# Nanobody contacts on the helix and loop of GrdX

A glutamate projects from a helix of the Bacillota protein GrdX, amid hydrophobic side chains and beside a histidine-bearing loop. A 124-residue nanobody was modelled against this site. All structures and effects here came from comparing computed complexes, and none was measured.

Target: MIITNNPAVTAAYEQMKNVRYVEGSYRDVLVEVRNLVHIGHELVTHPLMGSLKPNETPYRSVVVSDEPVQGCHTEAILIIEESIAVFDRFARTARPDRGAHASEIAKRDFREIDLSLLKSALDA

Starting nanobody: QVQLQQSGGGLVQAGGSLRLSCAASGRNYIIFIMGWFRQAPGKEREFVGGIGWPSGLITYADSVRGRFTISRDDAKATVYLQMNSLKPEDTAVYYCATMAFDEDDPRLLPEYIWGQGTQVTVSS

Modelled complex:
């Protein structure tokens, strides 16, 4: 299941994969992933895949298991909770022309970068 | 860039205690999480517990909750695993691992970097 706020990902994958579109921010994607992890979904991709500075791009896509899994998921909880903590740390130092305030040309480029990172992760 | 040095381990009788250490070294890294894993002969590597650096959140596998305690020393960039009430089933090679980002290249994927491993043997 792909959790994304990137319409380019929805367009590319909605016919082949379970896609959950999040109408919101990068952080709203991470919160949706957190909710799914807490009910037993496993992380398939890392929430911060391809970035140490989540305040540069407004887009994020994360892959989780399609179904909740049995067993221990405390590693996934640790990863997603700390991913949100990292995001919030970088959000305090966000530049005014980055993230949600990026130009439309930059946003288009960030949509393609996020899609490319997702494709690479799914092909691995 | 980041390197992990493990210490501790050895042979102990059932009901005994051991303390493992994992020290991170290197330059230009941001620690995200540090975790402990173990691998018994013929079994897959399993998560034991971990600690988030941004928030200090600690999570444990159900099999060790209440017996093992994770702590950190920020000044030494070191994480400890205190193992109490040890059972023969705890016999394994214990690995520390970190997700850390290179501060100079924020596009790197967050992957585990592994310590060398240390043997823990619990005799009946």
């Amino acid at each position: 299941m792909i959790i994304t706020n990137n319409p380019a990902v929805t367009a590319a994958y909605e016919q082949m994969k379970n896609v959950r579109y999040v109408e919101g921010s990068y952080r709203d994607v991470l919160v949706e992933v957190r909710n799914l992890v807490h009910i037993g979904h496993e992380l398939v991709t890392h929430p911060l895949m391809g970035s140490l500075k989540p305040n540069e791009t407004p887009y994020r896509s994360v892959v989780v298991s399609d179904e909740p899994v049995q067993g221990c998921h405390t590693e996934a909880i640790l990863i997603i909770e700390e991913s949100i903590a990292v995001f919030d740390r970088f959000a305090r130092t966000a530049r005014p022309d980055r993230g949600a305030h990026a130009s439309e040309i930059a946003k288009r480029d960030f949509r393609e970068i996020d899609l490319s990172l997702l494709k690479s992760a799914l092909d691995a | 860039q980041v390197q992990l040095q493990q210490s501790g381990g050895g042979l102990v009788q059932a009901g005994g205690s051991l303390r493992l250490s994992c020290a991170a070294s290197g330059r230009n890294y941001i620690i995200f999480i540090m975790g402990w894993f173990r691998q018994a002969p013929g079994k897959e590597r399993e998560f034991v517990g971990g600690i988030g650096w941004p928030s200090g959140l600690i999570t444990y596998a159900d099999s060790v909750r209440g017996r093992f305690t994770i702590s950190r020393d920020d000044a030494k960039a070191t994480v400890y695993l205190q193992m109490n009430s040890l059972k023969p089933e705890d016999t394994a090679v214990y690995y520390c691992a970190t997700m850390a980002f290179d501060e100079d290249d924020p596009r790197l994927l967050p992957e585990y970097i592994w310590g060398q491993g240390t043997q823990v043997t619990v005799s009946s």

Numbering runs sequentially along each chain, without an antibody scheme. Every mutant carried two nanobody mutations and was compared with the template, the best design up to that point.

## The helical face and neighbouring loop

When I to L at position 51 and P to A at position 106 were put into the nanobody, predicted affinity held. Either residue at 51 only grazed target L78, and A106 lay against target K53 as proline had. The template was kept.

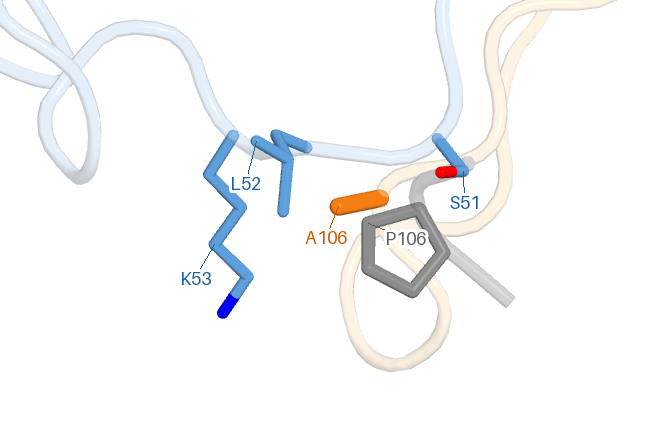
P to A at position 106 near target S51, L52 and K53, with the old side chain gray, the new one orange and target residues blue. Only one of the repeated predictions is pictured each time, with dashes for its possible hydrogen bonds; the text goes by what most predictions agree on, which may be fewer bonds.

Judged against the template, F to N at position 32 with T to I at position 59 diminished predicted binding. F32 had rested on target E82, S83 and V86, which the smaller asparagine hardly reached. I59 added packing on target I77 but lacked threonine's hydrogen bond to the T74 backbone, and binder Y60 also lost its bond to T74.

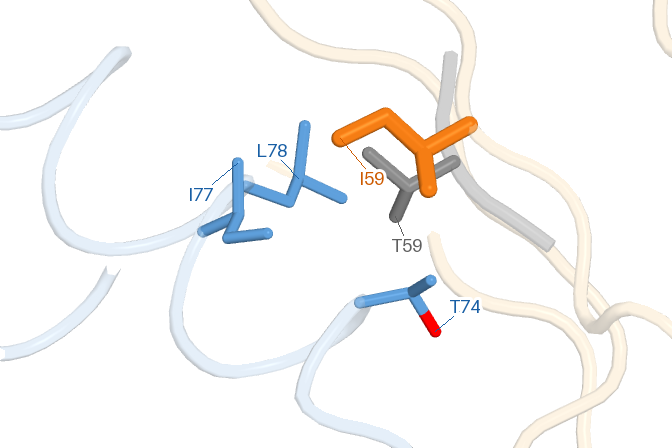
T to I at position 59, with target T74, I77 and L78.

The mutant with I to E at position 30 and P to F at position 110 engaged the target more strongly in the model. I30 had made no stable contact, whereas E30 formed a salt bridge with target R89. Proline had met only M49 of the target loop, while F110 spread across H46, L48, M49 and G50. Charge pairing and broader packing could each have helped, and this mutant became the template.

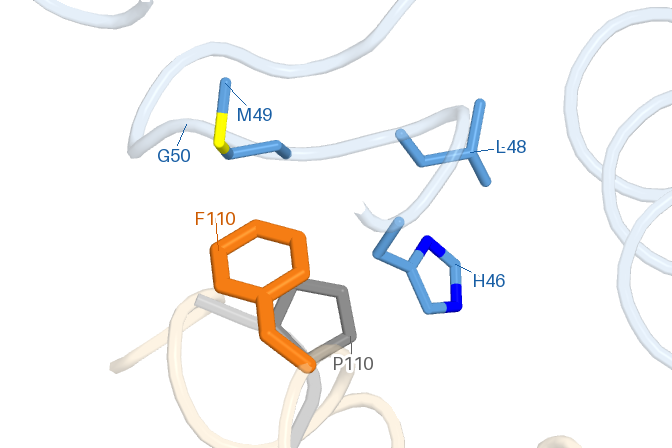
P to F at position 110, with target H46, L48, M49 and G50.

The binder with L to W at position 57 and L to S at position 109 was expected to bind less avidly than the template. W57 added target I77 to leucine's contacts with L78 and E81, but neighbouring binder T59 lost its hydrogen bond. S109 gave up packing on target L48 and a backbone bond to H46.

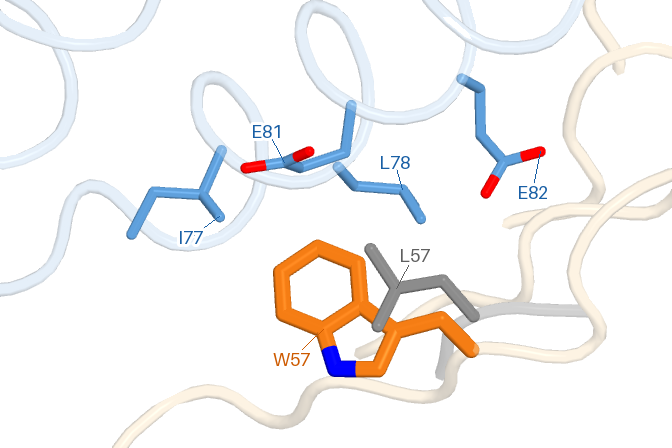
L to W at position 57, with target I77, L78, E81 and E82.

## Around target E75 and E82

With F to M at position 32 and Y to L at position 112, predicted affinity fell sharply. Y112 had packed against target E75 and hydrogen-bonded to it, and leucine did neither. M32 kept most of phenylalanine's partners but lost target V86, and the nanobody shifted on the target.

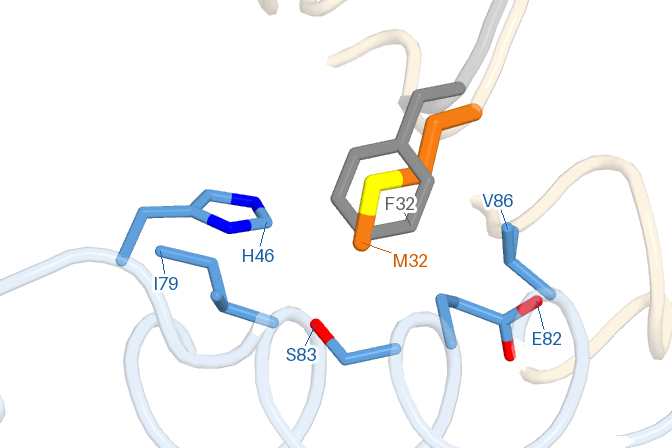
F to M at position 32, with target H46, I79, E82, S83 and V86.

Against the template, S to G at position 55 with Y to E at position 112 greatly diminished modelled binding. G55 kept the backbone bond to target E82 but lost the one from serine's hydroxyl. E112 made no lasting contact, plausibly because target E75 repelled it. Both replacements of Y112 had thus accompanied large losses, although neither was tested alone.

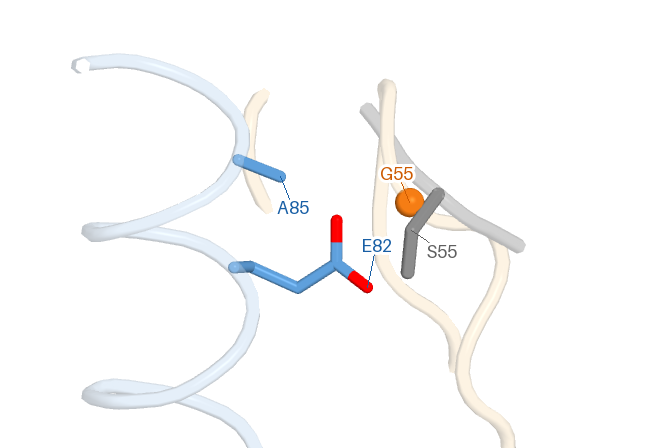
S to G at position 55, with target E82 and A85.

## CDR3 at the target loop

The mutant with W to Y at position 53 and F to N at position 110 was predicted to engage about as strongly as the template, which stayed. Both aromatics at 53 merely brushed target E82. N110 retained only M49 among its target loop contacts, so broad packing there appeared dispensable.

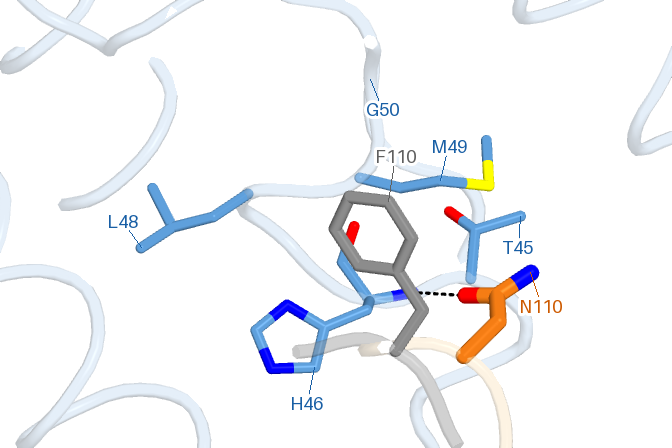
F to N at position 110, with target T45, H46, L48, M49 and G50.

The binder with P to G at position 106 and L to R at position 109 was expected to bind about as avidly as the template, and was not adopted. G106 loosened proline's contact with target S51, and R109 lost its hold on H46 and L48. New contacts may have compensated: binder E103 bonded to target K53, and binder L108 reached target P54 and F90.

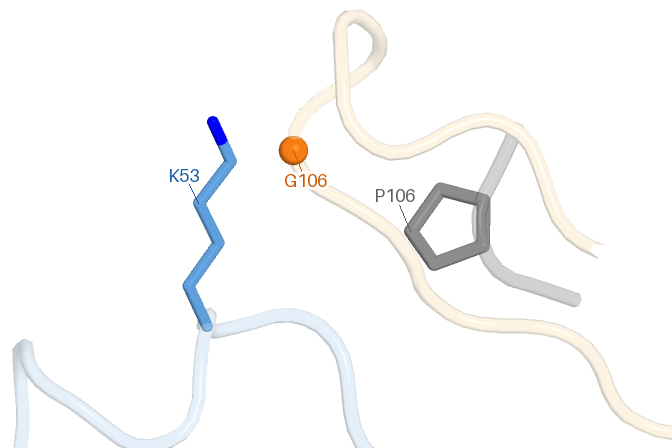
P to G at position 106 near target K53, with the old binder laid onto the new pose.

## CDR2 and its neighbours on the helix

When I to W at position 33 and S to W at position 55 were introduced, predicted affinity dropped steeply. No reliable binding arrangement emerged. I33 had sat against target L78 and E82, and S55 had bonded to E82, so two bulky rings may have crowded this close approach.

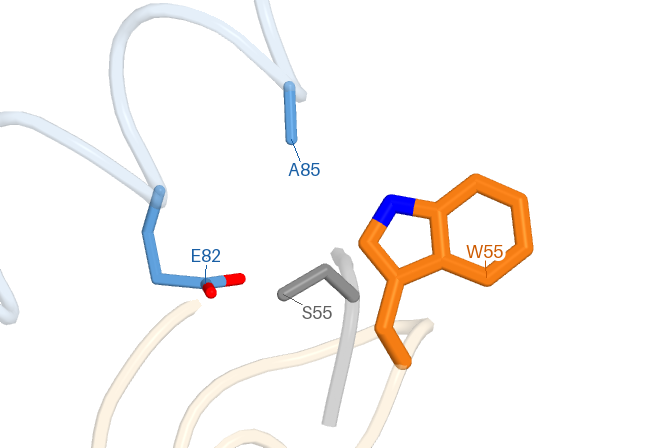
S to W at position 55 near target E82 and A85, with the mutant laid onto the template's pose.

Compared with the template, I to G at position 51 with F to N at position 101 weakened computed binding. Position 51 still only skimmed target L78, and N101 came faintly within reach of target F90. Binder F32, however, lost target H46, E82 and S83, suggesting an indirect effect on the nanobody's loops.

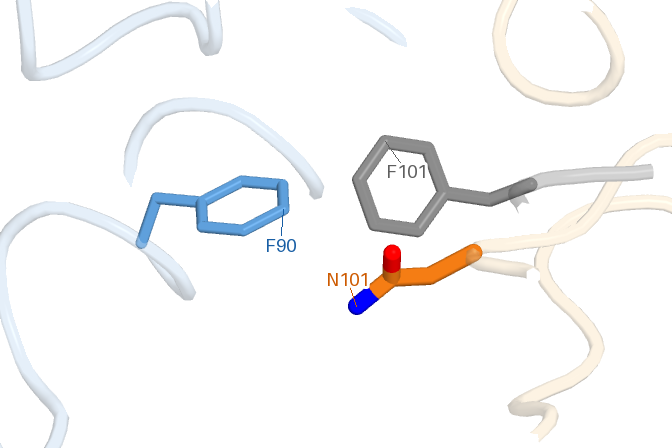
F to N at position 101, with target F90.

The mutant with G to S at position 50 and S to P at position 55 engaged far less strongly in the prediction. The model could not place it with confidence. Proline lacks both the hydroxyl and the backbone NH that serine could offer target E82, while S50 added a side chain close to target L78.

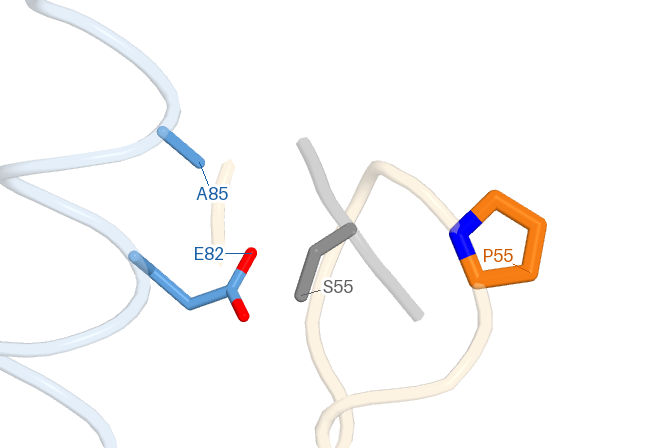
S to P at position 55 near target E82 and A85, with the mutant laid onto the template's pose.

The binder with G to L at position 52 and F to S at position 110 was expected to bind much less avidly. Its placement was uncertain. Since a small polar residue had been tolerated at 110, the likelier cause was leucine intruding where G52 approached target L78 and E82.

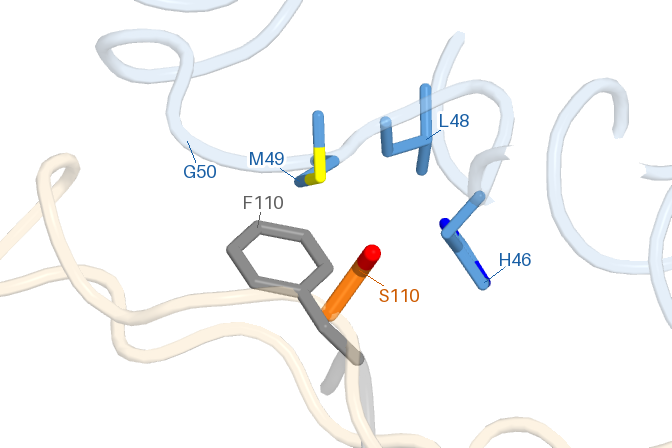
F to S at position 110, with target H46, L48, M49 and G50.

With F to P at position 32 and G to D at position 52, predicted affinity fell heavily. Again no dependable complex was found. Proline removed the ring that had spanned target H46 and the helix, and aspartate would have brought negative charge close to target E82.

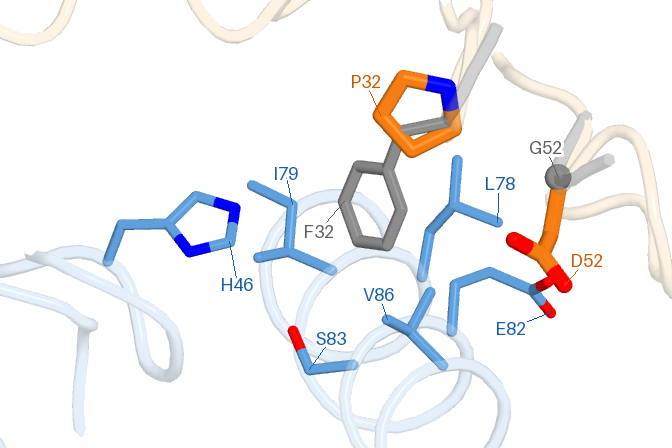
F to P at position 32 and G to D at position 52 near target H46, L78, E82 and V86, with the mutant laid onto the template's pose.

## Polar contacts across the site

Judged against the template, S to Y at position 55 with F to D at position 110 greatly reduced modelled binding. Y55 kept only the backbone bond to target E82, and D110 touched only H46 of the target loop. Given asparagine's tolerance at 110, burying a charge may have been costlier than losing the ring, though Y55 could also have contributed.

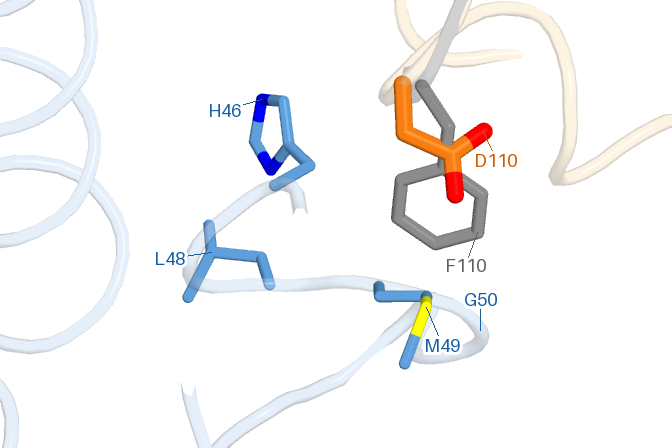
F to D at position 110, with target H46, L48, M49 and G50.

The mutant with E to Q at position 30 and S to R at position 55 engaged about as strongly in the model, leaving the template unchanged. Q30 lost the salt bridge to target R89. R55 traded serine's side-chain bond for a salt bridge with target E81, and more of the CDR2 backbone bonded to E82. These gains may have balanced the losses.

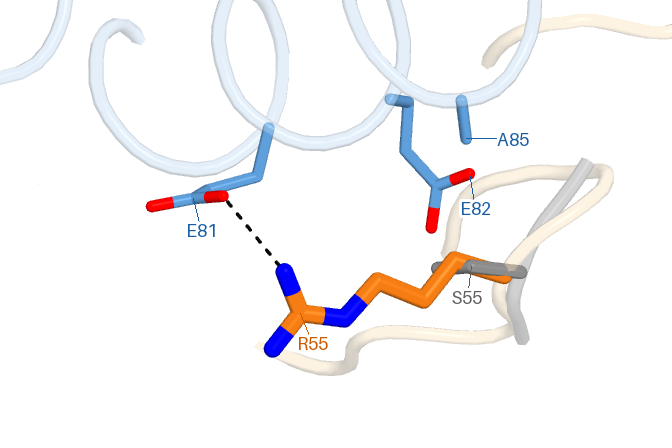
S to R at position 55, with target E81, E82 and A85.

The binder with M to Q at position 99 and P to G at position 106 was expected to bind more avidly, and became the template. M99 had simply rested against target H46, whereas Q99 hydrogen-bonded to it. G106 left target S51, and binder L108 met H46 as L109 withdrew. G106 had appeared earlier without a gain, which pointed toward glutamine but did not isolate it.

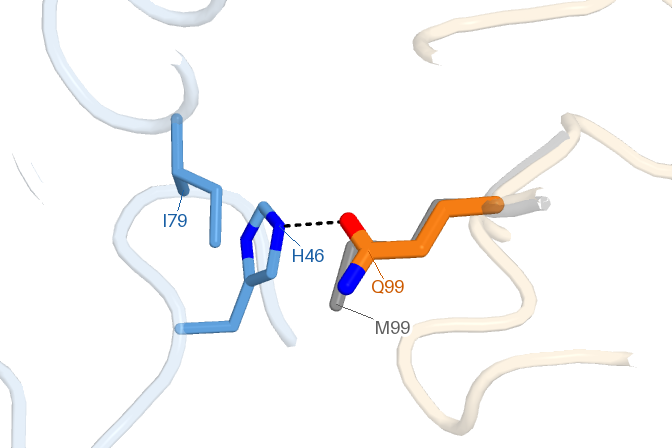
M to Q at position 99, with target H46 and I79.

When S to Y at position 55 and T to A at position 59 entered this template, predicted affinity fell. Y55 reached target A85 but lacked serine's side-chain bond to E82. A59 lost packing on target L78 and, like isoleucine before it, the bond to the T74 backbone.

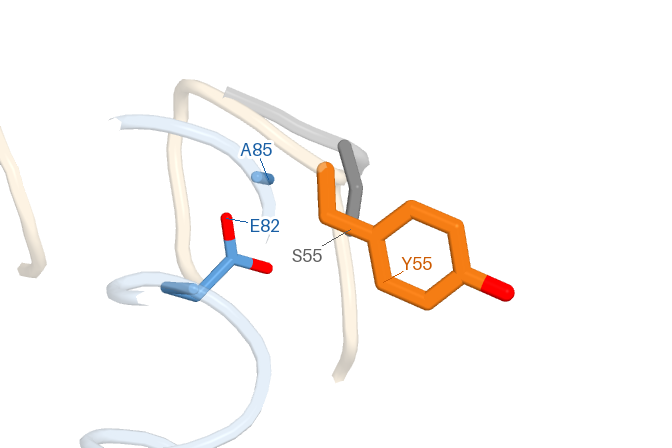
S to Y at position 55, with target E82 and A85.

Against the template, G to S at position 52 with S to I at position 55 sharply diminished computed binding. S52 pressed on target L78 and E82, while I55 exchanged its hydrogen bonds to E82 for packing on E81 and A85. The added packing apparently did not make up for those bonds.

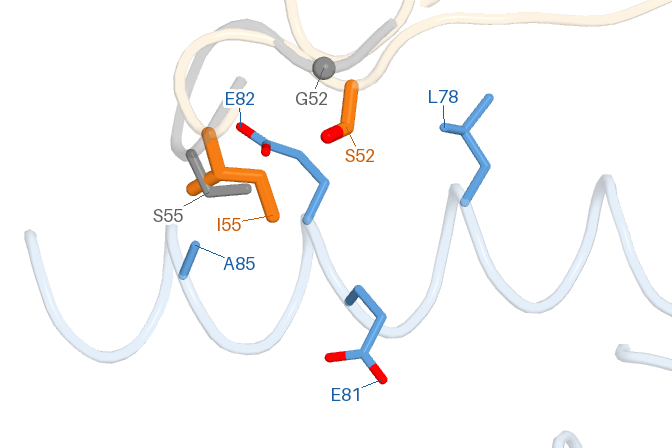
S to I at position 55 and G to S at position 52, with target L78, E81, E82 and A85.

## What GrdX asks of a binder

The best design carried I to E at position 30, M to Q at position 99, P to G at position 106 and P to F at position 110. It had a confidently modelled interface and was predicted to bind better than the starting nanobody.

Final nanobody: QVQLQQSGGGLVQAGGSLRLSCAASGRNYEIFIMGWFRQAPGKEREFVGGIGWPSGLITYADSVRGRFTISRDDAKATVYLQMNSLKPEDTAVYYCATQAFDEDDGRLLFEYIWGQGTQVTVSS

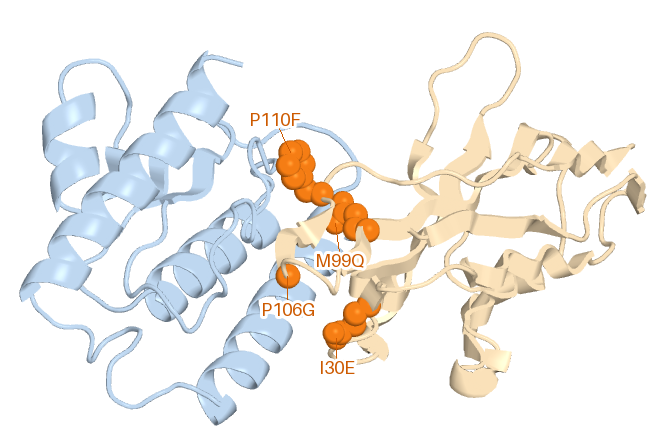
The whole final complex, with the target pale blue, the binder pale orange and side chains that differ from the start as orange spheres.

With all mutations paired, individual preferences remained inferences. The predictions favored hydrogen-bond donors along the target helix: binder S55 at E82, Y112 at E75 and T59 at the T74 backbone. Hydrophobic packing surrounded these, with binder F32 on target H46 and V86, I33 and L57 on L78, and framework F37 and F47 on E75. At the edges, they favored an acid at 30 facing target R89, a polar amide at 99 facing H46, and a neutral residue at 110, with phenylalanine in the best design.

They disfavored any side chain tried at G52, replacing F32, T59 or Y112, and acids at 110 or 112. At 55, the predictions favored serine, and only arginine, which paired with target E81, appeared in a mutant that matched its template.